Replacements in an antibody Fv against a Kiloniella Rap1a immunity protein domain

The target is a Rap1a immunity protein domain-containing protein from the bacterium Kiloniella, and the sequence used here may be only one domain of it. The binder is an antibody Fv, one heavy-chain and one light-chain variable domain. Every structure and every verdict on binding below is a model's computation; none of it was measured at the bench.

Target sequence: MFRIFIFGFLLFTSSNSFAGQQLTNKELAQLCNSEDRWYGGLCNGYITGTVESLLEMREQGLIAEAFCFPANTQRGQYIDLIRQSFANKAETQSAFENIVLTLREKYPCE

The site combines two helical stretches, one with Arg58 and Glu59, the other with Phe96, Glu97, Val100, Leu101 and Arg104. Between and beside them lie a loop from Gly61 to Ala66 and the chain end at Cys109 and Glu110. It is a mixed surface: greasy patches around Ile63, Val100 and Leu101, broken up by acidic and basic side chains.

Starting binder, heavy chain then light chain: VH: QVQLTESGPGLVAPSQSLSITCTVSGFSRTSYTAHWVRQPPGKGLEWLVVIETKGKKYYNSALKSRLSISKDNSKSQVFLKMNSLQTDDTAMYYCARGHAMDYWGQGTTLTVSS VL: DIELTQSPATLSVTPGDSVSLSCRASQSIFDELHWYQQKSHESPRLLIKYASELESGIPSRFSGSGSGTDFTLSINSVETEDFGMYFCQQGLQARRTFGGGTKLEIK

Computed backbone of the complex, before any changes:
């Protein structure tokens, strides 16, 4: 009960919740490491939304290819990879940067 | 292991077209990023064009109307074509590979002179 | 297009000096800044990728730092083979751009 209120409260009650603020690795890790299925769903949604947004921006030419999925890579594969990445990244780093760096390391382009 | 070798005409008259070939050896995959970059004598590097791993192409915005890039995967070759050449197109032309250009060819000189 | 401004244009040093070369982007490029060395009559050579990752085979006296808009290439104890041109390049946008270069020359 207390953990549910804390996690939900942190997502909606950040003292500086301005447009343009980014989720940190610490905050994403809290979602991803929760035993609550609702927070697990938010974790997966954030990761999937970030990756698919990067793919669309690449398709539109707004950014270059930074990572390249092998054929038939499933969403679950990169979600699991990102969920395992937090120990290797600074807690204050943005979750977006962690996702990009992790994908770049695991799925390099030629 | 990976080697890039440019070949081109050397000397071309103004208003004509340039065709340069980059041959990629020591690498059997066909899915790679390739760039063309030029360097006028005594000047810096000017990025021209890229073809990304999935075939998307992006061009230097000032030169877009005169440039094209293509690949022939069966021959491990990347091609640059540049139309309407002028004397200020005189430069060393390089091909390079990768997102961060980790492999470069030796370059080929183009002189545009009447 | 993203502009990269390198400074200084020329840096005159004695072998053994430690130096820093600056590259500034006109907008944030995160860590998508790559450094190249070009010696006289040679092709460019990748030194540093992603602002701080030393390329394989590059001496450890080279290092890179920065993120966002301000980036630095550092050379600890310059050696005679280090003289030449240094270029930064942004890889964030599909259309790449190079900086104007810094010439490292013997004093």
């Amino acid at each position: 009960m207390f953990r549910i209120f804390i996690f939900g409260f942190l997502l909606f009650t950040s003292s500086n919740s301005f447009a343009g603020q980014q989720l940190t690795n610490k905050e994403l890790a809290q979602l991803c490491n929760s035993e609550d299925r609702w927070y697990g769903g938010l974790c997966n949604g954030y990761i999937t939304g970030t990756v698919e947004s990067l793919l669309e921006m690449r398709e539109q030419g707004l950014i270059a290819e930074a990572f390249c999925f092998p054929a038939n890579t499933q969403r679950g594969q990169y979600i699991d990879l990102i969920r395992q990445s937090f120990a290797n990244k600074a807690e204050t780093q943005s979750a977006f940067e962690n996702i990009v760096l992790t994908l770049r390391e695991k799925y390099p382009c030629e | 292991q990976v080697q890039l070798t440019e070949s081109g005409p050397g000397l071309v008259a103004p208003s004509q077209s340039l065709s340069i070939t980059c041959t990629v050896s020591g690498f059997s995959r066909t899915s790679y990023t390739a760039h063309w970059v030029r360097q006028p004598p005594g000047k810096g590097l000017e990025w021209l064009v890229v073809i990304e791993t999935k075939g998307k192409k992006y061009y230097n915005s000032a030169l877009k109307s005169r440039l094209s890039i293509s690949k022939d995967n069966s021959k491990s070759q990347v091609f640059l074509k540049m139309n309407s050449l002028q004397t200020d197109d005189t430069a060393m032309y390089y091909c390079a590979r990768g997102h961060a250009m980790d492999y470069w060819g030796q370059g080929t000189t183009l002189t545009v002179s009447s | 297009d993203i502009e990269l401004t390198q400074s200084p244009a020329t840096l005159s040093v004695t072998p053994g000096d430690s130096v820093s070369l600056s590259c500034r982007a006109s907008q944030s490029i995160f860590d998508e800044l790559h450094w190249y060395q070009q010696k006289s009559h040679e092709s460019p050579r990748l030194l540093i990728k992603y602002a701080s990752e030393l390329e394989s085979g590059i001496p450890s006296r080279f290092s890179g730092s920065g993120s966002g808009t301000d980036f630095t290439l550092s050379i600890n104890s310059v050696e005679t083979e280090d003289f030449g041109m240094y270029f930064c390049q942004q890889g964030l946008q599909a259309r790449r751009t190079f900086g104007g270069g810094t010439k490292l020359e013997i004093k």

Binder residues are numbered sequentially along each chain, not by an antibody scheme. In the starting model, the heavy chain covered target Arg58 to Gly61, Glu65 and Glu110, while the light chain covered target Ala64 and Arg104. Each candidate below was compared with the template, meaning the best design up to that point.

The candidate light-chain Glu32→Phe + light-chain Leu92→Phe changed one residue in CDR-L1 and one in CDR-L3. The predicted effect was positive, and it became the template. Glu32 had formed a salt bridge with target Arg104; Phe32 packed against target Ala66, Val100 and Arg104 instead. Leu92 had offered only a backbone-to-backbone hydrogen bond with target Ala64, which Phe92 kept while also packing on target Ile63. Aromatic surface probably suited this greasy patch better than a lone charge pair, though the two replacements were not separated here.

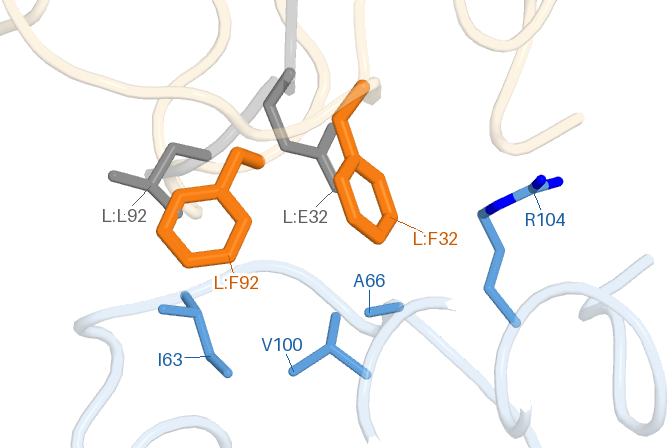
Close-up of light-chain Glu32→Phe and Leu92→Phe, old side chains gray and new ones orange, with target Ile63, Ala66, Val100 and Arg104 in blue. Throughout, dashed lines are the polar contacts of just the one model drawn; the description keeps to bonds found in a majority of the models.

In heavy-chain His99→Thr, a CDR-H3 residue was exchanged for a smaller one. The replacement was predicted to be neutral, and the template stayed as it was. His99 had only grazed target Ala64, Glu65 and Glu110, so there was probably little to lose. Thr99 packed on target Cys109, while heavy-chain Arg29 gave up its salt bridge with target Glu110.

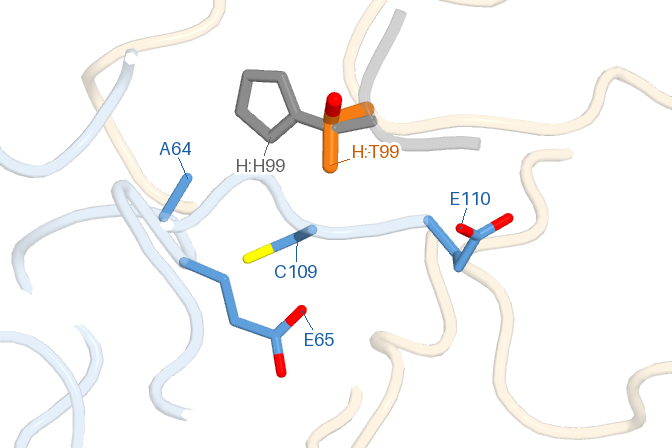
Close-up of heavy-chain His99→Thr, with target Ala64, Glu65, Cys109 and Glu110 drawn.

Light-chain Gly91→Val + light-chain Arg96→Ile altered two CDR-L3 positions at the edge of target Ala64. This candidate came out far behind in the prediction and was dropped. Both original residues had made only marginal contact with Ala64. The model could not place the altered binder with confidence, so no new contacts can be read. Val brings bulk where glycine has no side chain, and Ile removes a positive charge; either could have contributed.

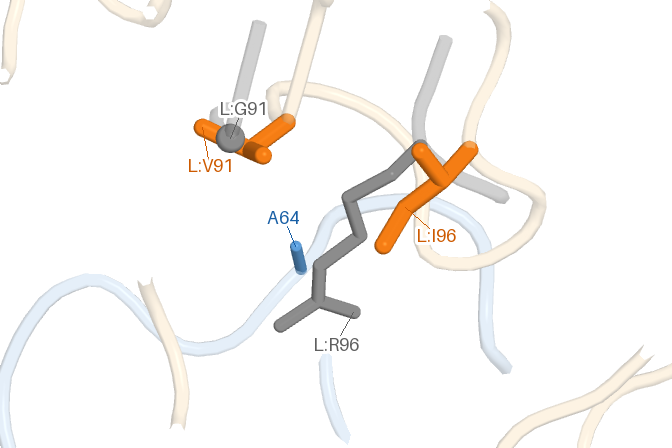
Close-up of light-chain Gly91→Val and Arg96→Ile, with target Ala64 drawn.

Heavy-chain Tyr32→Phe + heavy-chain Gly98→Glu paired a CDR-H1 residue with one in CDR-H3, both near target Glu110. It was predicted to be deleterious, and the template was kept. Tyr32 and Gly98 had each touched Glu110 only lightly. Phe32 made no lasting contact, and Glu98 set a negative charge close to the negative Glu110, a likely source of repulsion. Heavy-chain Thr33 also lost its hydrogen bonds with Glu110, and heavy-chain Thr53 its packing on target Glu65, although His99 now packed there. The pair does not show which replacement mattered more.

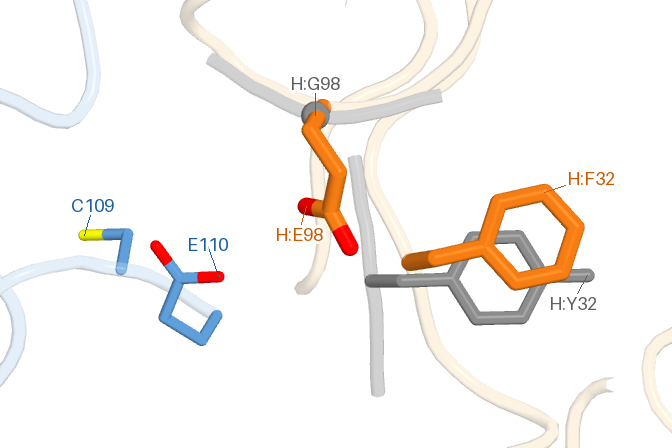
Close-up of heavy-chain Tyr32→Phe and Gly98→Glu, with target Cys109 and Glu110 drawn.

Heavy-chain Ser31→Thr + light-chain Gly91→Lys changed CDR-H1 near target Glu110 and CDR-L3 near target Ala64. The candidate was expected to reduce affinity strongly, and it was not carried forward. Ser31 and Gly91 had both been peripheral, and the resulting pose was too uncertain to interpret. Ser to Thr is a modest change, whereas Lys adds a long charged chain where there was none, so the light-chain replacement is the likelier problem, but this was not isolated.

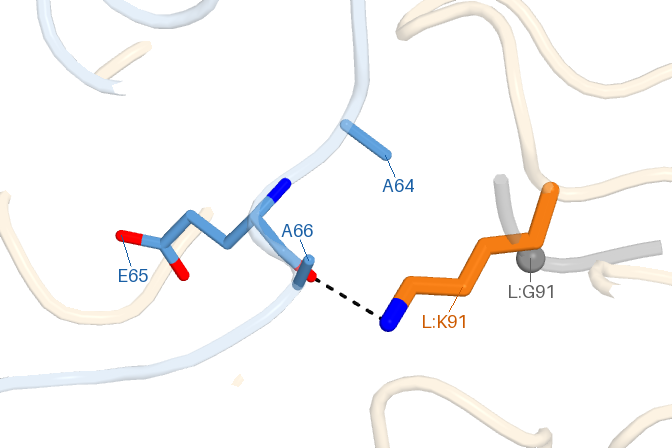
Close-up of light-chain Gly91→Lys, with target Ala64, Glu65 and Ala66 drawn.

Light-chain Arg96→Trp put a large aromatic ring in CDR-L3. It was predicted to be deleterious, and the template was unchanged. Arg96 had hardly met target Ala64; Trp96 packed on it properly. Across the interface, however, heavy-chain Thr33 lost its hydrogen bonds with target Glu110. Contacts moved in both directions and do not settle the matter; the loss of a positive charge or the added bulk may have counted against Trp.

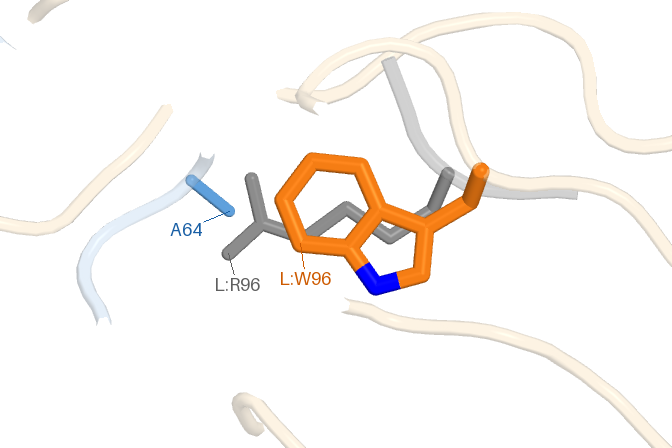
Close-up of light-chain Arg96→Trp, with target Ala64 drawn.

Light-chain Phe32→Tyr + light-chain Tyr50→Arg touched the aromatic pair from CDR-L1 and CDR-L2. The prediction put this candidate far behind the template, which stayed in place. Phe32 had packed on target Ala66, Val100 and Arg104, and Tyr50 on target Arg104. No trustworthy pose came back for the new pair. Arg50 would bring a positive charge towards the positive Arg104, which is a plausible cause, while Tyr32 only adds a polar hydroxyl. The two effects remain entangled.

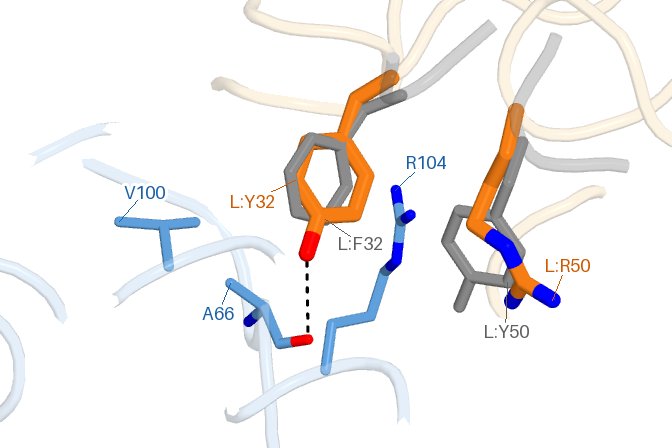
Close-up of light-chain Phe32→Tyr and Tyr50→Arg, with target Ala66, Val100 and Arg104 drawn.

Heavy-chain Thr33→Ile swapped a polar CDR-H1 residue for a greasy one. The predicted effect was neutral, so the template did not change. Thr33 had bonded to target Glu110 backbone to backbone and also through its side chain to the Glu110 backbone. Ile33 held no steady contact. Arg29 lost its salt bridge with Glu110, and heavy-chain Glu52 and Thr53 each lost a hydrogen bond to target Glu65. In return, His99 formed a hydrogen bond with Glu65 and packed on target Cys109, which may have offset part of the loss.

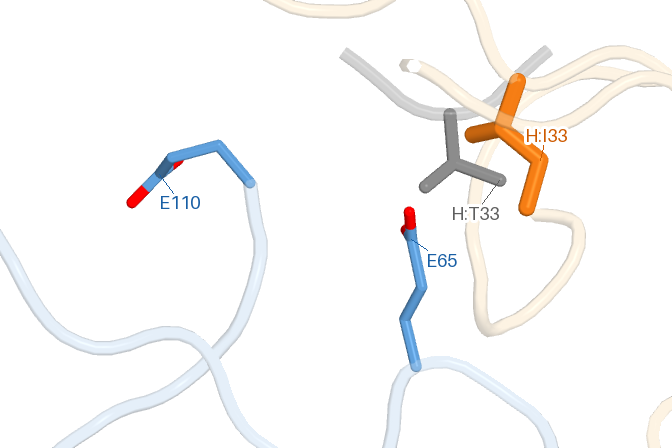
Close-up of heavy-chain Thr33→Ile, with target Glu65 and Glu110 drawn.

Heavy-chain Glu52→Thr + light-chain Phe30→Asn changed CDR-H2 and CDR-L1 together. It was predicted to be strongly deleterious, and the template was retained. The side chain of Glu52 had bonded to the backbone of target Glu65 and packed on that residue, despite the like charges close by. Phe30 had packed on target Phe96 and Glu97. The altered complex could not be modelled confidently. Asn is smaller and polar, a poor substitute for an aromatic ring beside Phe96, but Glu52 was lost at the same time and neither can be blamed alone.

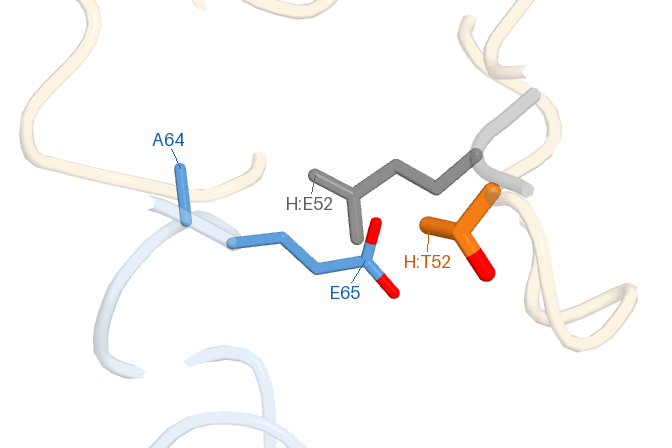
Close-up of heavy-chain Glu52→Thr, with target Ala64 and Glu65 drawn.

Heavy-chain Arg29→Leu replaced a charged CDR-H1 residue with a greasy one. It was predicted to be beneficial and became the template. On paper this was surprising: Arg29 had packed on target Glu110 and formed a salt bridge with it, and Leu29 made no steady contact at all. Thr33 also lost its bonds to Glu110, and Glu52 its bond to the backbone of target Glu65. His99 gained a hydrogen bond to Glu65 and packing against it, which may have helped, but the contacts do not fully account for the gain.

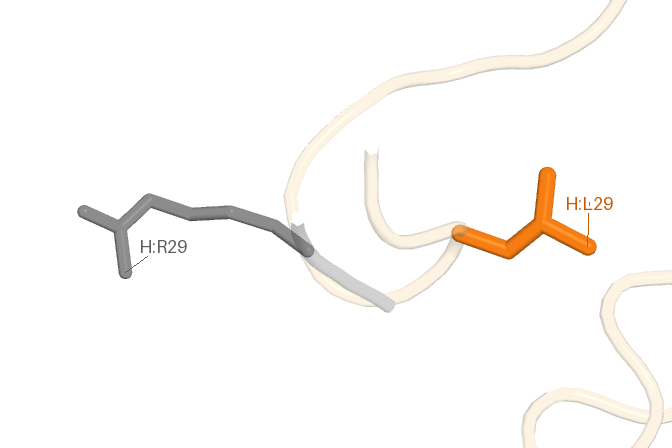
Close-up of heavy-chain Arg29→Leu, with the old binder laid onto the new pose and no target residue close enough to be drawn.

Light-chain Phe92→Leu restored the starting residue at this CDR-L3 position. The candidate came out far behind in the prediction, and the template kept Phe92. Both side chains packed on target Ile63, and both left the backbone-to-backbone hydrogen bond with target Ala64 in place, so the list of contacts looked the same. Leu is smaller and has no aromatic ring, so it probably filled the space by Ile63 less well.

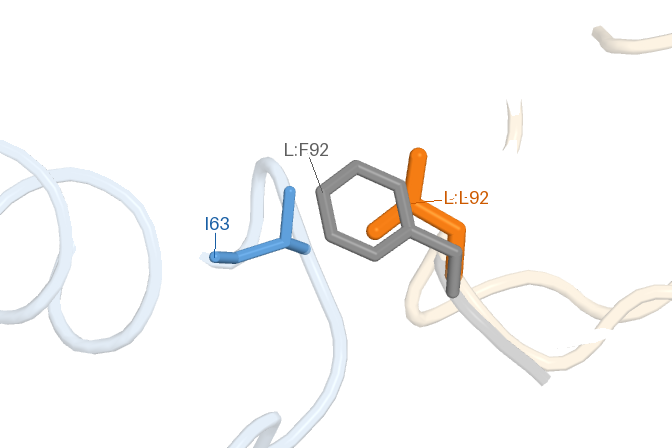
Close-up of light-chain Phe92→Leu, with target Ile63 drawn.

Heavy-chain Thr33→Asn + light-chain Glu55→Met changed CDR-H1 and CDR-L2, far apart on the binder. The predicted effect was positive, and the pair entered the template. None of the four residues, old or new, held a steady contact with the target. The gain therefore has no explanation in the contacts, and it cannot be assigned to either replacement.

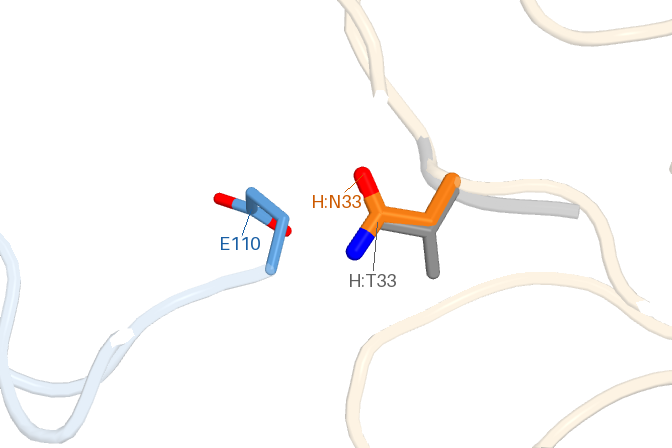
Close-up of heavy-chain Thr33→Asn, with target Glu110 drawn.

Light-chain Ala94→Ile enlarged a small CDR-L3 residue. It was predicted to be neutral, and the template stood. Ala94 had skimmed target Gly61 to Ala64; Ile94 packed on all four and gained a backbone-to-backbone hydrogen bond with target Leu62. Meanwhile the side chain of heavy-chain Lys56 let go of the backbone of target Glu59 and moved away from the like-charged target Arg58. The new greasy contact was probably paid for by that lost bond.

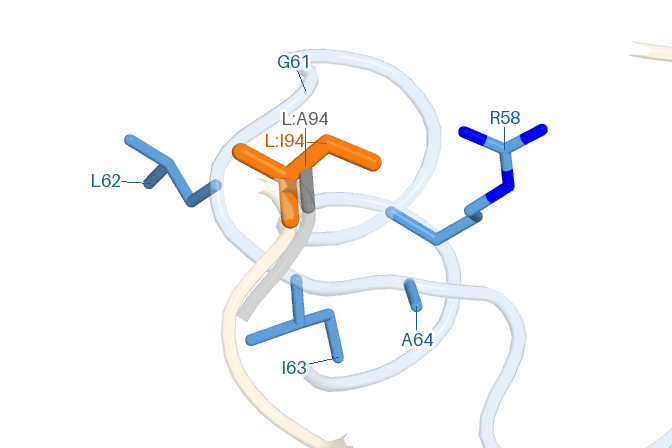
Close-up of light-chain Ala94→Ile, with target Arg58, Gly61, Leu62, Ile63 and Ala64 drawn.

Heavy-chain His99→Thr was examined again, now in the newer template. This time the replacement was predicted to be deleterious, and His99 was kept. It had become a busy residue, with a hydrogen bond to target Glu65, packing on Glu65, Cys109 and Glu110, and further bonds to the Glu110 backbone. Thr99 kept the Glu110 backbone bonds but lost the bond to Glu65 and all the packing. The smaller side chain, without a ring, probably could not reach as much of the surface.

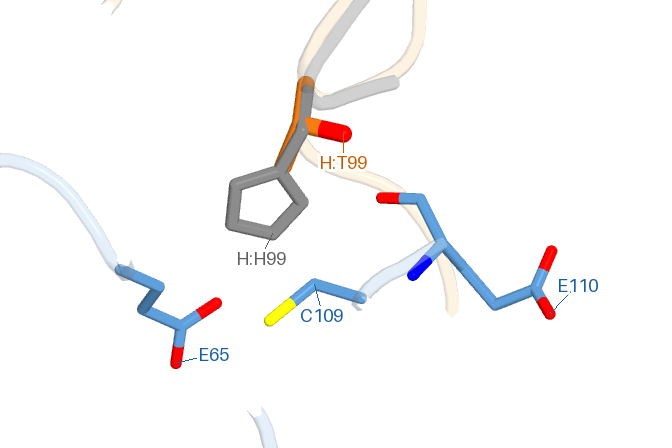
Close-up of heavy-chain His99→Thr in the newer template, with target Glu65, Cys109 and Glu110 drawn.

Heavy-chain Lys54→Asp + light-chain Phe92→Leu joined a charge reversal in CDR-H2 to the CDR-L3 change. A large drop in affinity was predicted, and the template was not altered. Lys54 had made no steady contact, and Asp54 came only lightly near target Arg58, despite the opposite charges. Leu92 held its backbone bond to target Ala64 but no longer packed on target Ile63, and Lys56 lost its bond to the Glu59 backbone. The smaller residue at 92 is a likely contributor, since it had already been costly alone; the part played by Asp54 is unknown.

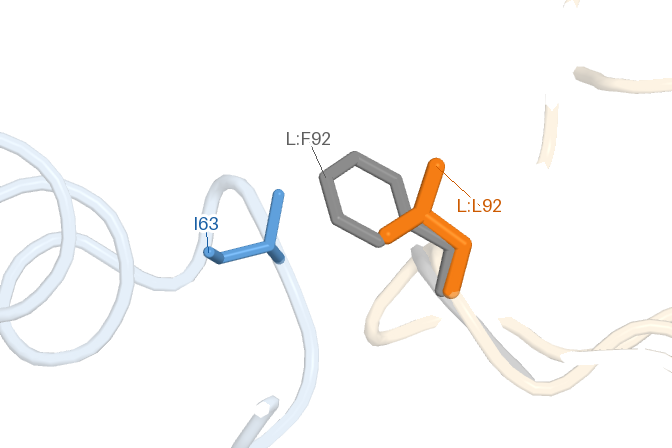
Close-up of light-chain Phe92→Leu from the candidate that also carried heavy-chain Lys54→Asp, with target Ile63 drawn.

Heavy-chain His99→Thr + light-chain Phe92→Leu combined two CDR-H3 and CDR-L3 changes. The candidate was predicted to be far weaker than the template and was set aside. Thr99 again lost the hydrogen bond to target Glu65 and the packing around it, and Leu92 lost its packing on target Ile63 while keeping the bond to Ala64. Light-chain Phe32 gained packing on target Val100, evidently not enough to compensate. Two smaller side chains probably left both ends of the interface less well filled.

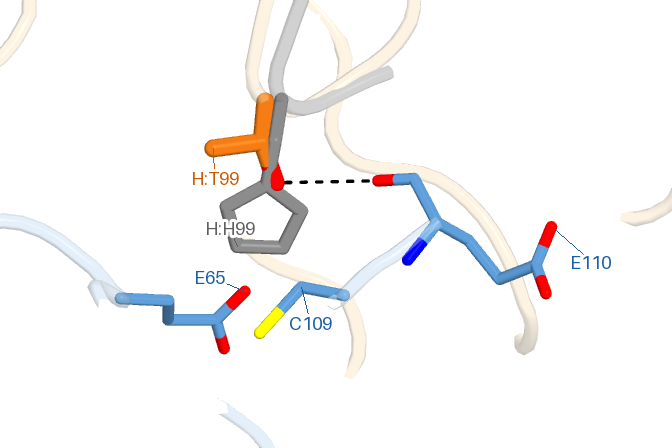
Close-up of heavy-chain His99→Thr from the candidate that also carried light-chain Phe92→Leu, with target Glu65, Cys109 and Glu110 drawn.

Light-chain Phe92→Leu was also examined by itself in the newer template. It was again expected to reduce affinity by a wide margin, and Phe92 stayed. Leu92 still packed on target Ile63 and still bonded to target Ala64. His99 shifted its bond from the Glu65 side chain to the Glu65 backbone and touched Ala64, and Phe32 packed on Val100. With so many contacts preserved, the smaller, non-aromatic side chain remains the simplest explanation.

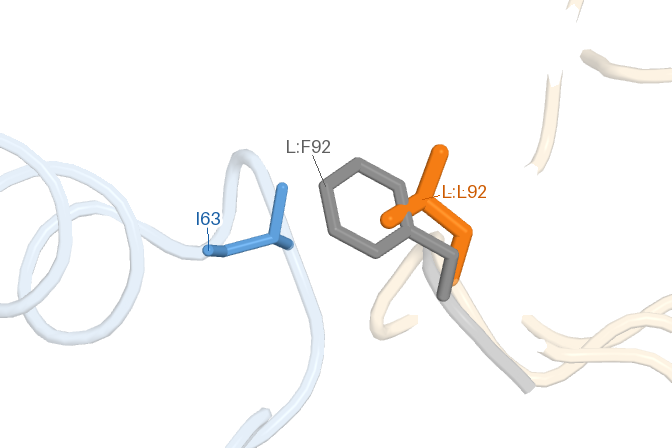
Close-up of light-chain Phe92→Leu alone in the newer template, with target Ile63 drawn.

Light-chain Tyr50→Leu + light-chain Ala94→Gly trimmed CDR-L2 and CDR-L3. It was predicted to be strongly deleterious, and the template was unchanged. Tyr50 had packed on target Arg104, and Ala94 had brushed the loop from Gly61 to Ala64. No dependable pose was obtained. Losing the aromatic ring beside Arg104 may have mattered, but the glycine came with it and could also have played a part.

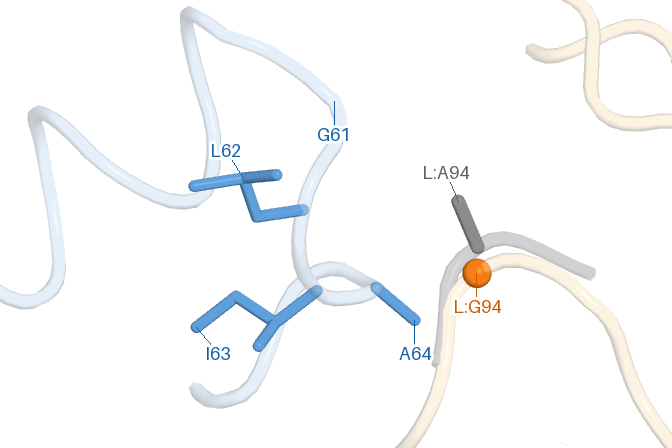
Close-up of light-chain Ala94→Gly, with target Gly61, Leu62, Ile63 and Ala64 drawn.

The best design was therefore the template reached with heavy-chain Thr33→Asn + light-chain Glu55→Met, which also carried heavy-chain Arg29→Leu and light-chain Glu32→Phe and Leu92→Phe. It was predicted to be far better than the starting binder, with a confidently modelled interface.

Best design, heavy chain then light chain: VH: QVQLTESGPGLVAPSQSLSITCTVSGFSLTSYNAHWVRQPPGKGLEWLVVIETKGKKYYNSALKSRLSISKDNSKSQVFLKMNSLQTDDTAMYYCARGHAMDYWGQGTTLTVSS VL: DIELTQSPATLSVTPGDSVSLSCRASQSIFDFLHWYQQKSHESPRLLIKYASELMSGIPSRFSGSGSGTDFTLSINSVETEDFGMYFCQQGFQARRTFGGGTKLEIK

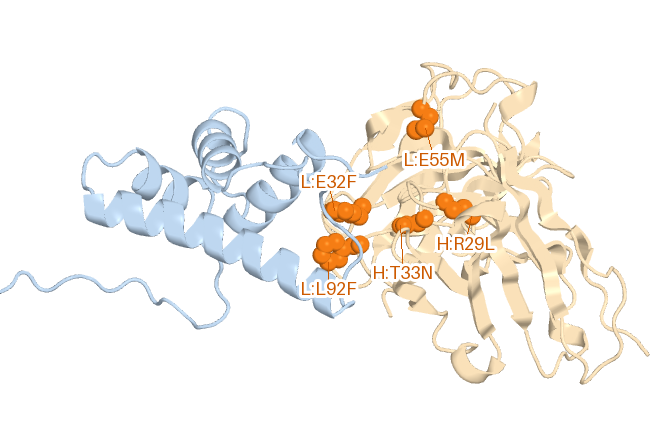
The whole final complex, target in pale blue and binder in pale orange, with the side chains that differ from the start shown as orange spheres.

What the predictions favor for this target is, first, an aromatic light-chain face. Position 92 is the clearest case: Phe was preferred to Leu by a wide margin in two templates, and the backbone bond to target Ala64 did not rescue Leu. Phe30, Phe32 and Tyr50 line up against target Phe96, Val100 and Arg104, and replacing them was costly, though only ever in pairs. At position 50, both Arg and Leu appeared in poor candidates, so a ring there looks sensible.

On the heavy chain, His99 is worth keeping once it engages target Glu65; when it only grazed the surface, Thr did equally well. Glu52 and Lys56 provide charge pairing with target Arg58 and Glu59 in the best model, but Glu52 was tested only alongside another change and Lys56 not at all. Leu29 was preferred to Arg29 even though a salt bridge was lost. At position 33, Ile was neutral, and Asn was favored only together with light-chain Met55, for reasons the contacts do not show.

Some things are best avoided. Light-chain Gly91 tolerated neither Val nor Lys in the pairs tried, and Arg96 was preferred to Trp alone and to Ile in a pair. Enlarging Ala94 to Ile gained nothing overall. Extra negative charge near target Glu110, or positive charge near target Arg104, is a reasonable thing to steer clear of, although each was seen only in a pair. Finally, a new contact is no guarantee of a better prediction: Trp96 gained one and fell behind, while Leu29 lost several and came out ahead.